# Design review: a minibinder against a hemerythrin domain

The binder covers a largely helical surface, bordered by loops, on a hemerythrin HHE cation binding domain protein from Planctomycetia. Aromatic and aliphatic side chains share this surface with charged ones. Every structure and binding outcome here is computed rather than measured.

Target sequence: MTVQINAKPLADFDRPIDMLVDCHRRIEHFLGVIVRVLERYASQPLDSEARQALAAALQYFKISAPKHTADEEQSLFPRMQSVGAITPKTNELLEQLRQDHQTADELQGRIDRILEQWLASDDSLPADSLATLRADLAELKNHYAAHIHMEEEQIFPSAAKALSENQLREMGTEMRSRRGLGNDRHGK

Starting binder, 65 residues: MSFSEAVDKIMGLDKESFFKKVKEYAKKRGLSLEEAAKEVLQILDNPDSPRIEKVLKYVREKSKQ

A model of the two together, with the target as the first chain:
């Protein structure tokens, strides 16, 4: 996955599947931020810049990543299941993806606790906490890589093919509402 | 490159790209540039507080032109 050097339009709720893909890039990048901070500060206290970077990653996973999960589980997957063309194999995949979200949430909970400990301290992370964080991050990265690959290679193309324009707009409306943004609000 | 700059780049906060999206979103929703910037930042999953204020200050400056 390469970061685009030239600017491109950010997806929004008119293109909900593209928005889901954008969220995946943010998951990948924020995991990378945590890994890079861990690599550079394993034996020394965090400086102000590293603390801000970890806080941003922690906030993303506590506040934003759950909305991405909800977009898939409450808006995307049910619509795919309601169209008559869904196969039993696709339905099994969707159930596995829900389980994947639970696994990711458990791993994330452990990681978040260690990051909160790190941010609350003026000292280096203790060696056993460092080792646990490194192992859990590696596991979570691998988990997300496989999960994202499955969604982007099989689920999202199937959804783009099977869902009508109206269903996609409804999905975008739900995604917008989940973020506290009103529908059809013109300056309101 | 600092960690703050890396986070901004990861969040797609290249100033040109971000401001273009804010303008498009403001026109679509009938919002001021500042209100559109706040909503676009929510689309970008609400970056940390210091970056949000820096971005909004930039948008306020541009919206007075």
């Amino acid at each position: 996955m390469t970061v685009q050097i030239n600017a491109k339009p950010l997806a929004d709720f008119d293109r909900p599947i593209d928005m889901l893909v954008d969220c995946h890039r943010r998951i990948e990048h924020f995991l990378g931020v945590i890994v890079r901070v861990l690599e550079r500060y394993a034996s020394q206290p965090l400086d102000s810049e590293a603390r801000q970077a970890l806080a941003a990653a922690l906030q993303y996973f506590k506040i934003s990543a759950p909305k991405h999960t909800a977009d898939e589980e409450q808006s995307l997957f049910p619509r795919m299941q309601s169209v008559g063309a869904i196969t039993p194999k696709t339905n099994e995949l969707l159930e596995q993806l829900r389980q994947d979200h639970q696994t990711a949430d458990e791993l994330q909970g452990r990681i978040d606790r260690i990051l909160e400990q790190w941010l609350a301290s003026d000292d280096s992370l203790p060696a056993d906490s460092l080792a646990t964080l490194r192992a859990d991050l590696a596991e979570l990265k691998n988990h997300y890589a496989a999960h994202i690959h499955m969604e982007e290679e099989q689920i999202f193309p199937s959804a783009a093919k099977a869902l009508s324009e109206n269903q996609l707009r409804e999905m975008g409306t739900e995604m917008r509402s989940r973020r506290g943004l009103g529908n059809d609000r013109h300056g309101k | 490159m600092s960690f703050s700059e890396a986070v901004d780049k990861i969040m797609g906060l290249d100033k040109e790209s971000f401001f273009k999206k804010v303008k498009e979103y403001a026109k679509k929703r009938g919002l001021s540039l500042e209100e559109a910037a706040k909503e676009v930042l929510q689309i970008l999953d609400n970056p940390d507080s210091p970056r949000i204020e820096k971005v909004l200050k930039y948008v306020r400056e541009k919206s007075k032109q």

Each variant is built on and compared with the template, meaning the best design so far.

## 1. M11I/Y25E

Binder Met11, in helix 1, rests against target Phe30, while binder Tyr25, in helix 2, hydrogen bonds to target Arg176. For M11I/Y25E, the prediction is weakened binding relative to the template. No reliable pose emerges. Branched isoleucine may fit less well than flexible methionine, or glutamate may be repelled by nearby target Asp12.

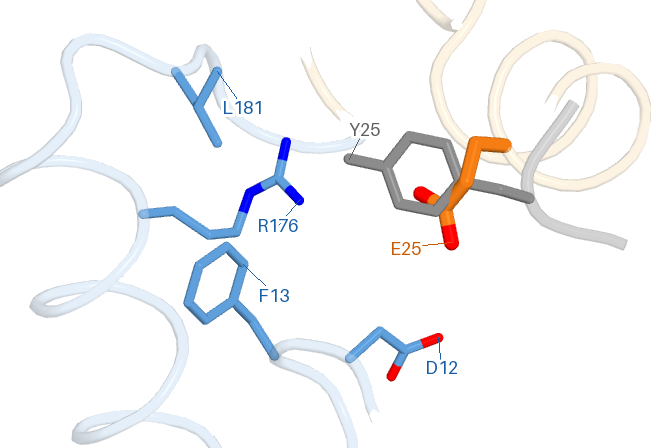
Y25E near target Asp12, Phe13 and Arg176, with the old side chain gray, the new one orange and target residues blue. Throughout, dashed lines are the polar contacts of just the one model drawn; some don't hold up in repeat predictions, and the text doesn't count them.

## 2. M11L/R29Y

Binder Met11 contacts target Phe30. Binder Arg29, in helix 2, lies near the like-charged target Arg176 and makes a backbone hydrogen bond to target His186. If you make M11L/R29Y, predicted binding goes down sharply. The binder cannot be placed with confidence, so contacts offer no explanation; any relief of charge repulsion is apparently outweighed.

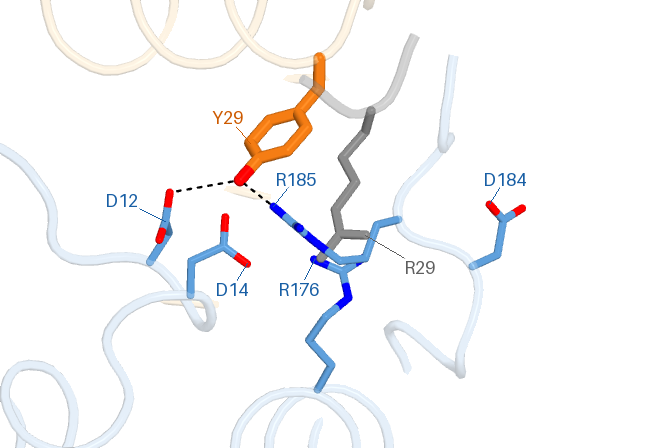
R29Y near target Asp14, Arg176 and Asp184.

## 3. S17L/K28N

In binder helix 2, Ser17 has no consistent target contact, while Lys28 forms salt bridges with target Asp12 and Asp14. With S17L/K28N installed, the design is expected to prove an inferior binder. Its pose is uncertain, but short, neutral asparagine cannot form those bridges, which is a plausible cause.

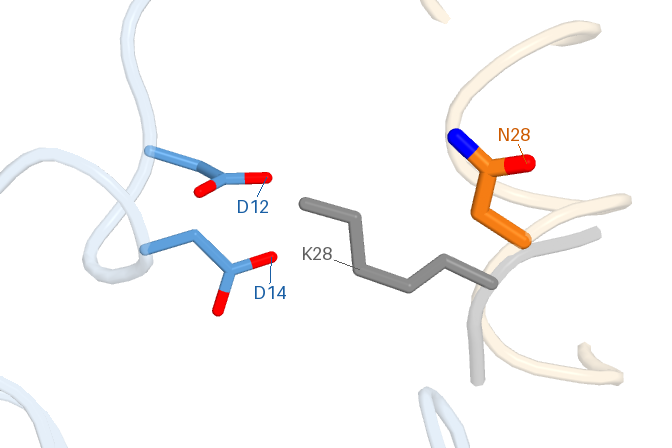
K28N beside target Asp12 and Asp14.

## 4. L31F/D45E

Both edits fall in binder loops. Leu31 has no regular partner, whereas Asp45 pairs with target Arg26, lies against target Tyr60 and Ser64, and makes a backbone hydrogen bond to that serine. L31F/D45E is predicted to render the binder far less potent at binding. No dependable pose results. Glutamate keeps the charge, so its extra length may be the problem, though the new phenylalanine could also be responsible.

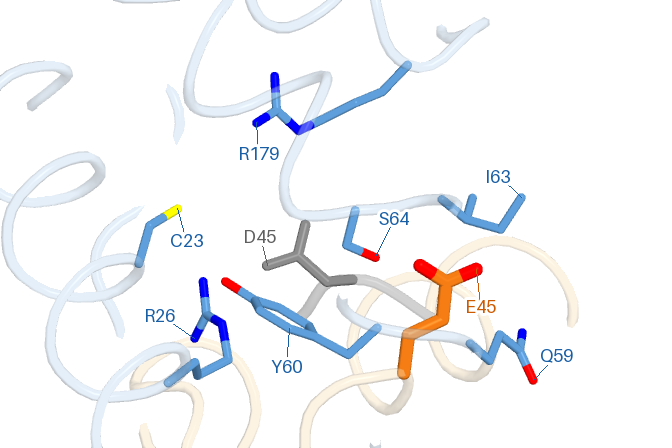
D45E laid onto the template's pose, near target Arg26, Tyr60 and Ser64.

## 5. E39Y/L44V

In binder helix 3, Glu39 forms a salt bridge with target Arg176 and touches target Leu181, while Leu44 meets target Leu10. If the binder takes on E39Y/L44V, its modelled engagement is severely impaired. The new contacts are unresolved. Tyrosine gives up the charge and valine shortens the hydrophobic reach, and either could matter.

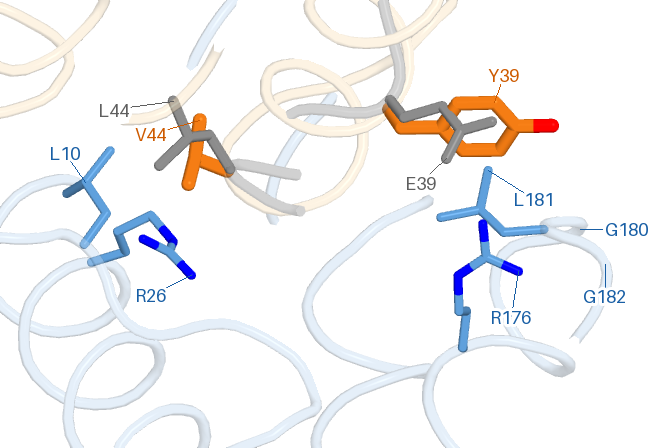
E39Y/L44V laid onto the template's pose, near target Leu10, Arg176 and Leu181.

## 6. G30N/D45S

Binder Gly30, in a loop, grazes target His186, and binder Asp45 engages target Arg26, Tyr60 and Ser64. With G30N/D45S, predicted binding suffers, and the starting design remains the template. There is no trustworthy pose. Serine removes the negative charge, while replacing glycine may strain its loop.

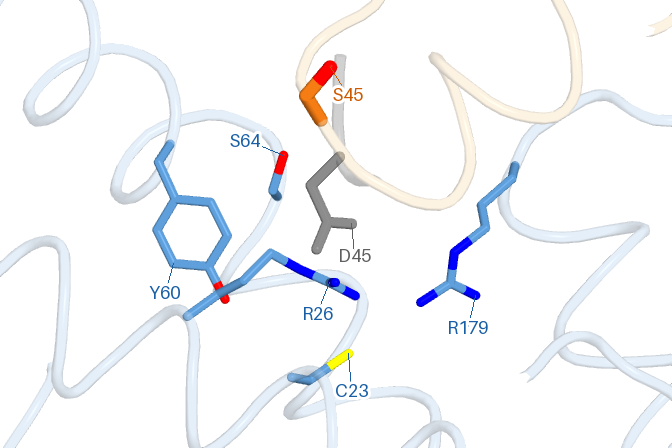
D45S laid onto the template's pose, near target Arg26, Tyr60 and Ser64.

## 7. A6E/V7I

In binder helix 1, Ala6 only brushes target Arg36, and Val7 sits against target Phe30, Val33 and Ala53. The computed call on A6E/V7I is improved binding, and this variant becomes the template.

Binder Glu6 now lies along target Arg36 and forms a salt bridge with it, while binder Ile7 retains target Ala53. The pose shifts, bringing binder Ile10 onto target Val33 and breaking the bridges from binder Glu39 and Asp45 to target Arg176 and Arg26, respectively. The new charge pair is a plausible benefit, but neither edit is tested alone.

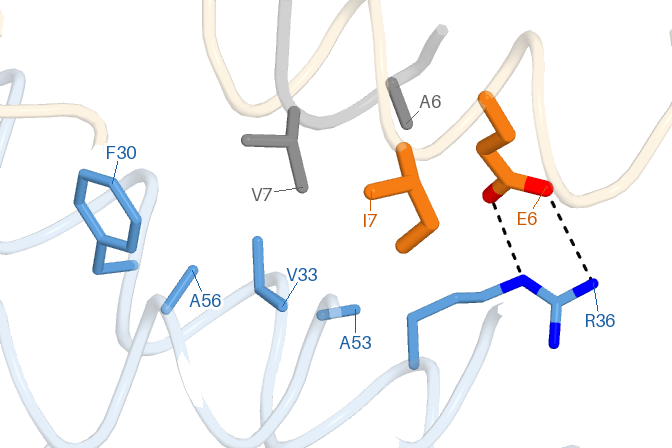
A6E/V7I with target Phe30, Val33, Arg36 and Ala53.

## 8. L44H/D45I

Binder Leu44 now leans on target Arg26. Binder Asp45 touches target Tyr60, hydrogen bonds to target Ser64 and pairs with target Lys67. If you make L44H/D45I, modelled binding goes down.

Binder His44 reaches target Leu10 and Met19 and hydrogen bonds to target Arg26 and the Ala11 backbone, but binder Ile45 makes only glancing contact. Losing the aspartate's polar interactions may cost more than histidine adds.

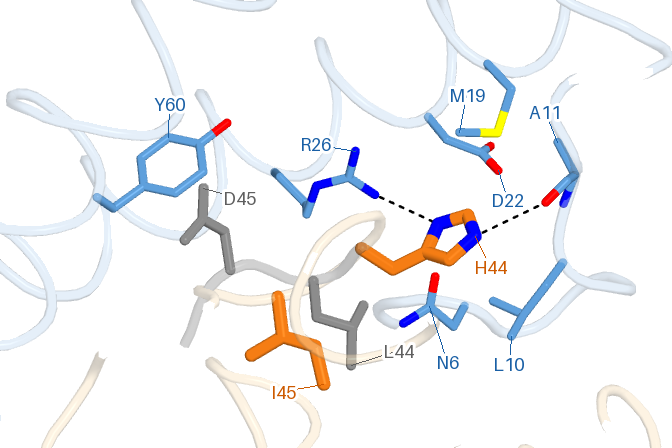
L44H/D45I with target Leu10, Ala11, Met19, Arg26 and Tyr60.

## 9. K28I/D45F

Binder Lys28 bridges to target Asp12 and Asp14, and binder Asp45 to target Lys67. With K28I/D45F installed, the design is predicted to be an inferior binder. Binder Ile28 scarcely reaches target Asp12, while binder Phe45 settles against target Phe30 and Tyr60. Aromatic packing apparently does not repay the salt bridges lost at the two sites.

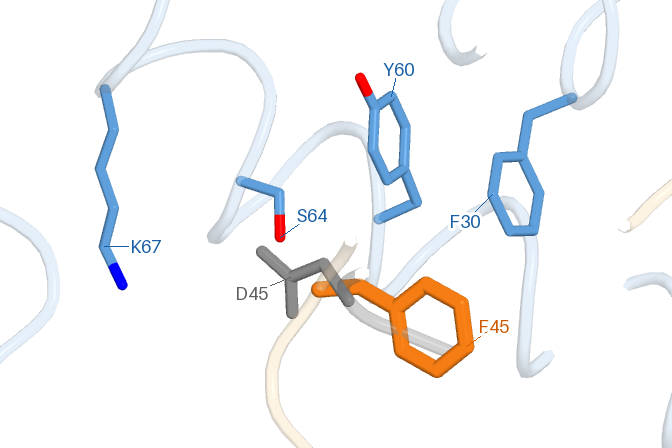
D45F among target Phe30, Tyr60, Ser64 and Lys67.

## 10. F3W

Binder Phe3, in helix 1, nestles among target Arg36, Val37, Arg40 and Tyr41. F3W is expected to leave the binder less potent at binding. Tryptophan keeps those neighbors and adds target Glu49 and Ala53, but the pose moves and binder Ser4 loses its hydrogen bond to target Glu49. The larger ring may fit only by displacing the rest of the interface.

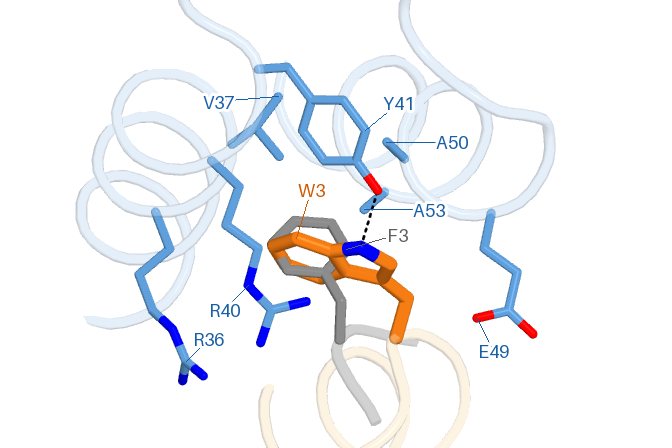
F3W with the old binder laid onto the new pose, near target Arg36, Val37, Arg40 and Tyr41.

## 11. I7Q/R29Y

Binder Ile7 contacts target Ala53, and binder Arg29 now pairs with target Asp184 while staying near target Arg176. If the binder takes on I7Q/R29Y, its predicted engagement is greatly impaired. No convincing pose is found. Glutamine brings polarity to a hydrophobic patch, and tyrosine cannot keep the salt bridge. R29Y has now accompanied two large setbacks, which casts suspicion on it without isolating it.

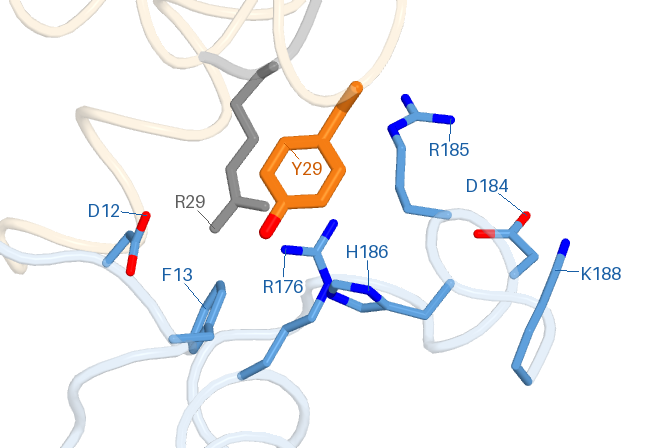
R29Y near target Arg176, Asp184 and His186.

## 12. I43Y

Binder Ile43, in helix 3, rests on target Leu10 and Met19. With I43Y, computed binding suffers. Tyrosine contacts target Phe13 and Met19, the pose shifts, and binder Lys28 loses its bridge to target Asp14. The bulkier side chain probably unsettles the fit against this target loop.

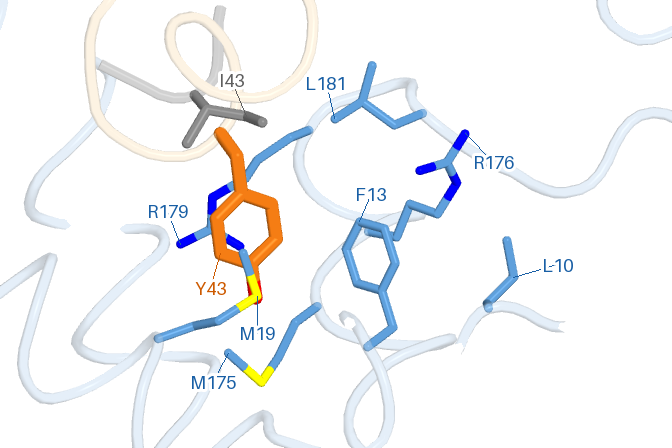
I43Y with target Leu10, Phe13 and Met19.

## 13. Y25L

In this template, binder Tyr25 only skims target Leu10, Asp12 and Arg176. For Y25L, the prediction is essentially unchanged binding, and the template keeps tyrosine. Leucine just reaches target Asp12. As the pose shifts, binder Lys21 and Arg29 gain bridges to target Asp12 and Asp14, respectively, while other contacts lapse. The ring seems dispensable here.

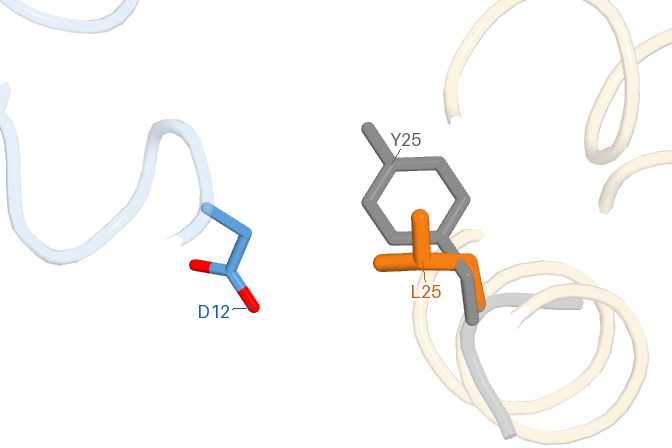
Y25L beside target Asp12, with the old binder laid onto the new pose.

## 14. P47S/R51H

Binder Pro47, in a loop, lies against target Ala56 and Gln59, and binder Arg51, in helix 4, forms a salt bridge with target Glu49. If you make P47S/R51H, predicted binding drops steeply. The pose is undetermined. Serine may loosen a loop that proline holds in shape, and shorter, mostly neutral histidine is unlikely to preserve the bridge.

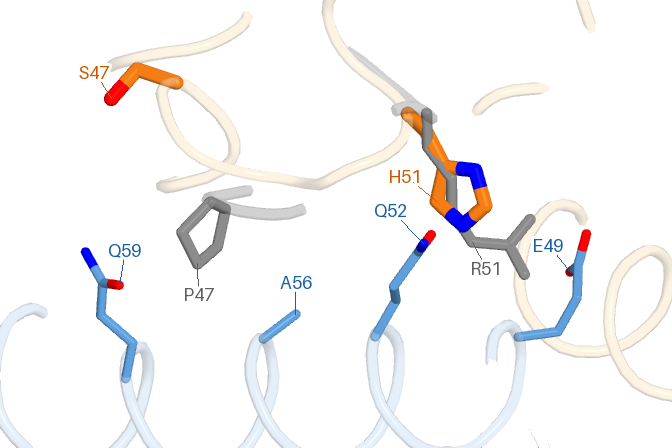
P47S/R51H laid onto the template's pose, near target Glu49, Ala56 and Gln59.

## 15. D14E/K21R

Neither binder Asp14, in a loop, nor binder Lys21, in helix 2, has a persistent target contact in the template. With D14E/K21R installed, the design is expected to prove a superior binder, and both edits carry forward.

Binder Arg21 reaches target Leu10, while binder Glu14 still has no steady partner. Contacts also rearrange in binder helix 1, where Phe3 trades target Tyr41 for Ala53. Arginine's longer reach may help, though the two edits cannot be separated.

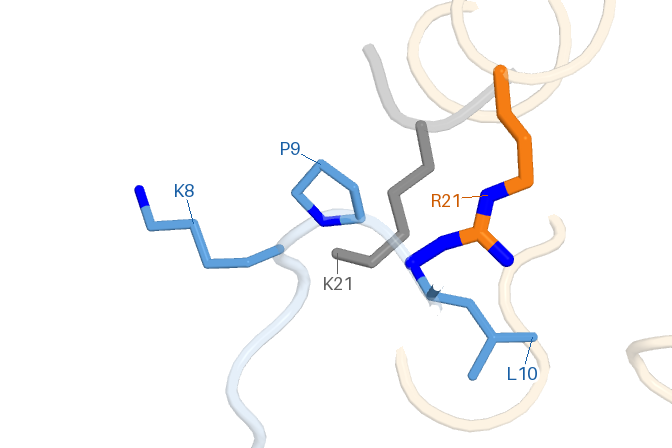
K21R near target Lys8, Pro9 and Leu10.

## 16. S49R

Binder Ser49, in helix 4, makes no sustained contact with the target. S49R is predicted to render the binder more potent at binding, and it joins the template. Arginine has no stable partner either. The pose shifts, with binder Phe3 gaining target Tyr41 and Ala50, and binder Ile10 gaining target Gly32. Direct contacts do not explain the gain, which may reflect local conformation or overall charge.

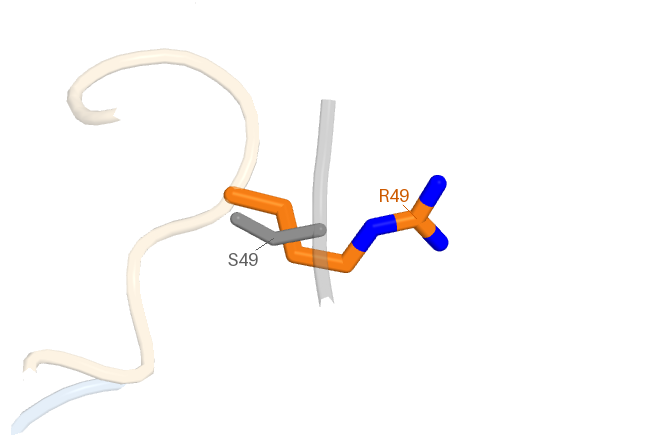
S49R, with no target residue close enough to be drawn.

## The final design

The best design carries A6E/V7I/D14E/K21R/S49R. It is predicted to bind far better than the start, with a confidently modelled interface.

Final sequence: MSFSEEIDKIMGLEKESFFKRVKEYAKKRGLSLEEAAKEVLQILDNPDRPRIEKVLKYVREKSKQ

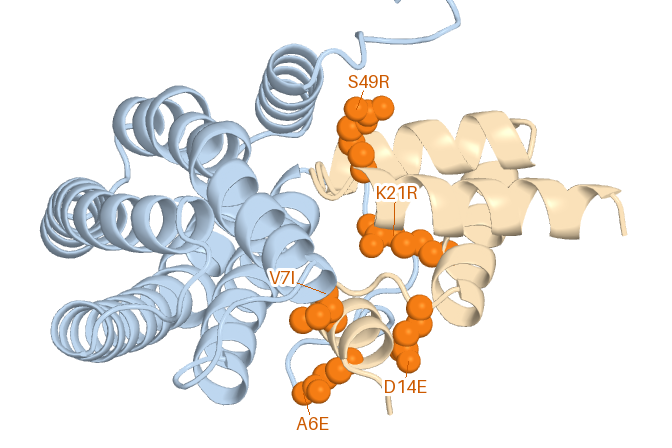
The whole final complex, with the target pale blue, the binder pale orange and side chains that differ from the start as orange spheres.

## What this target wants from a binder

The predictions favor a hydrophobic face on binder helix 1. Phe3 sits by target Arg40 and Tyr41, Ile7 on target Ala53, and Ile10 and Met11 around target Val33, with Met11 also on target Phe30. Alongside them, acidic binder Glu6 pairs with target Arg36.

On binder helix 2, they favor positive charge: Arg21, Lys28 and Arg29 end up paired with target Asp22, Asp12 and Asp14, respectively. Binder position 25 tolerates leucine. Binder helix 3 suits aliphatic side chains, with Ile43 on target Phe13 and Met19, and Leu44 on target Arg26. In the following loop, binder Asp45 serves target Ser64 and Lys67, and binder Pro47 fits against target Phe30, Ala56, Gln59 and Tyr60. Arginine is favored at binder position 49, apparently indirectly.

The clearest things to avoid are larger rings at binder positions 3 and 43, since F3W and I43Y each weaken predicted binding alone. Every variant replacing binder Met11, Lys28, Arg29, Leu44, Asp45 or Pro47 also fares worse, although always with a second edit present, so the predictions favor keeping these residues without proving any one essential.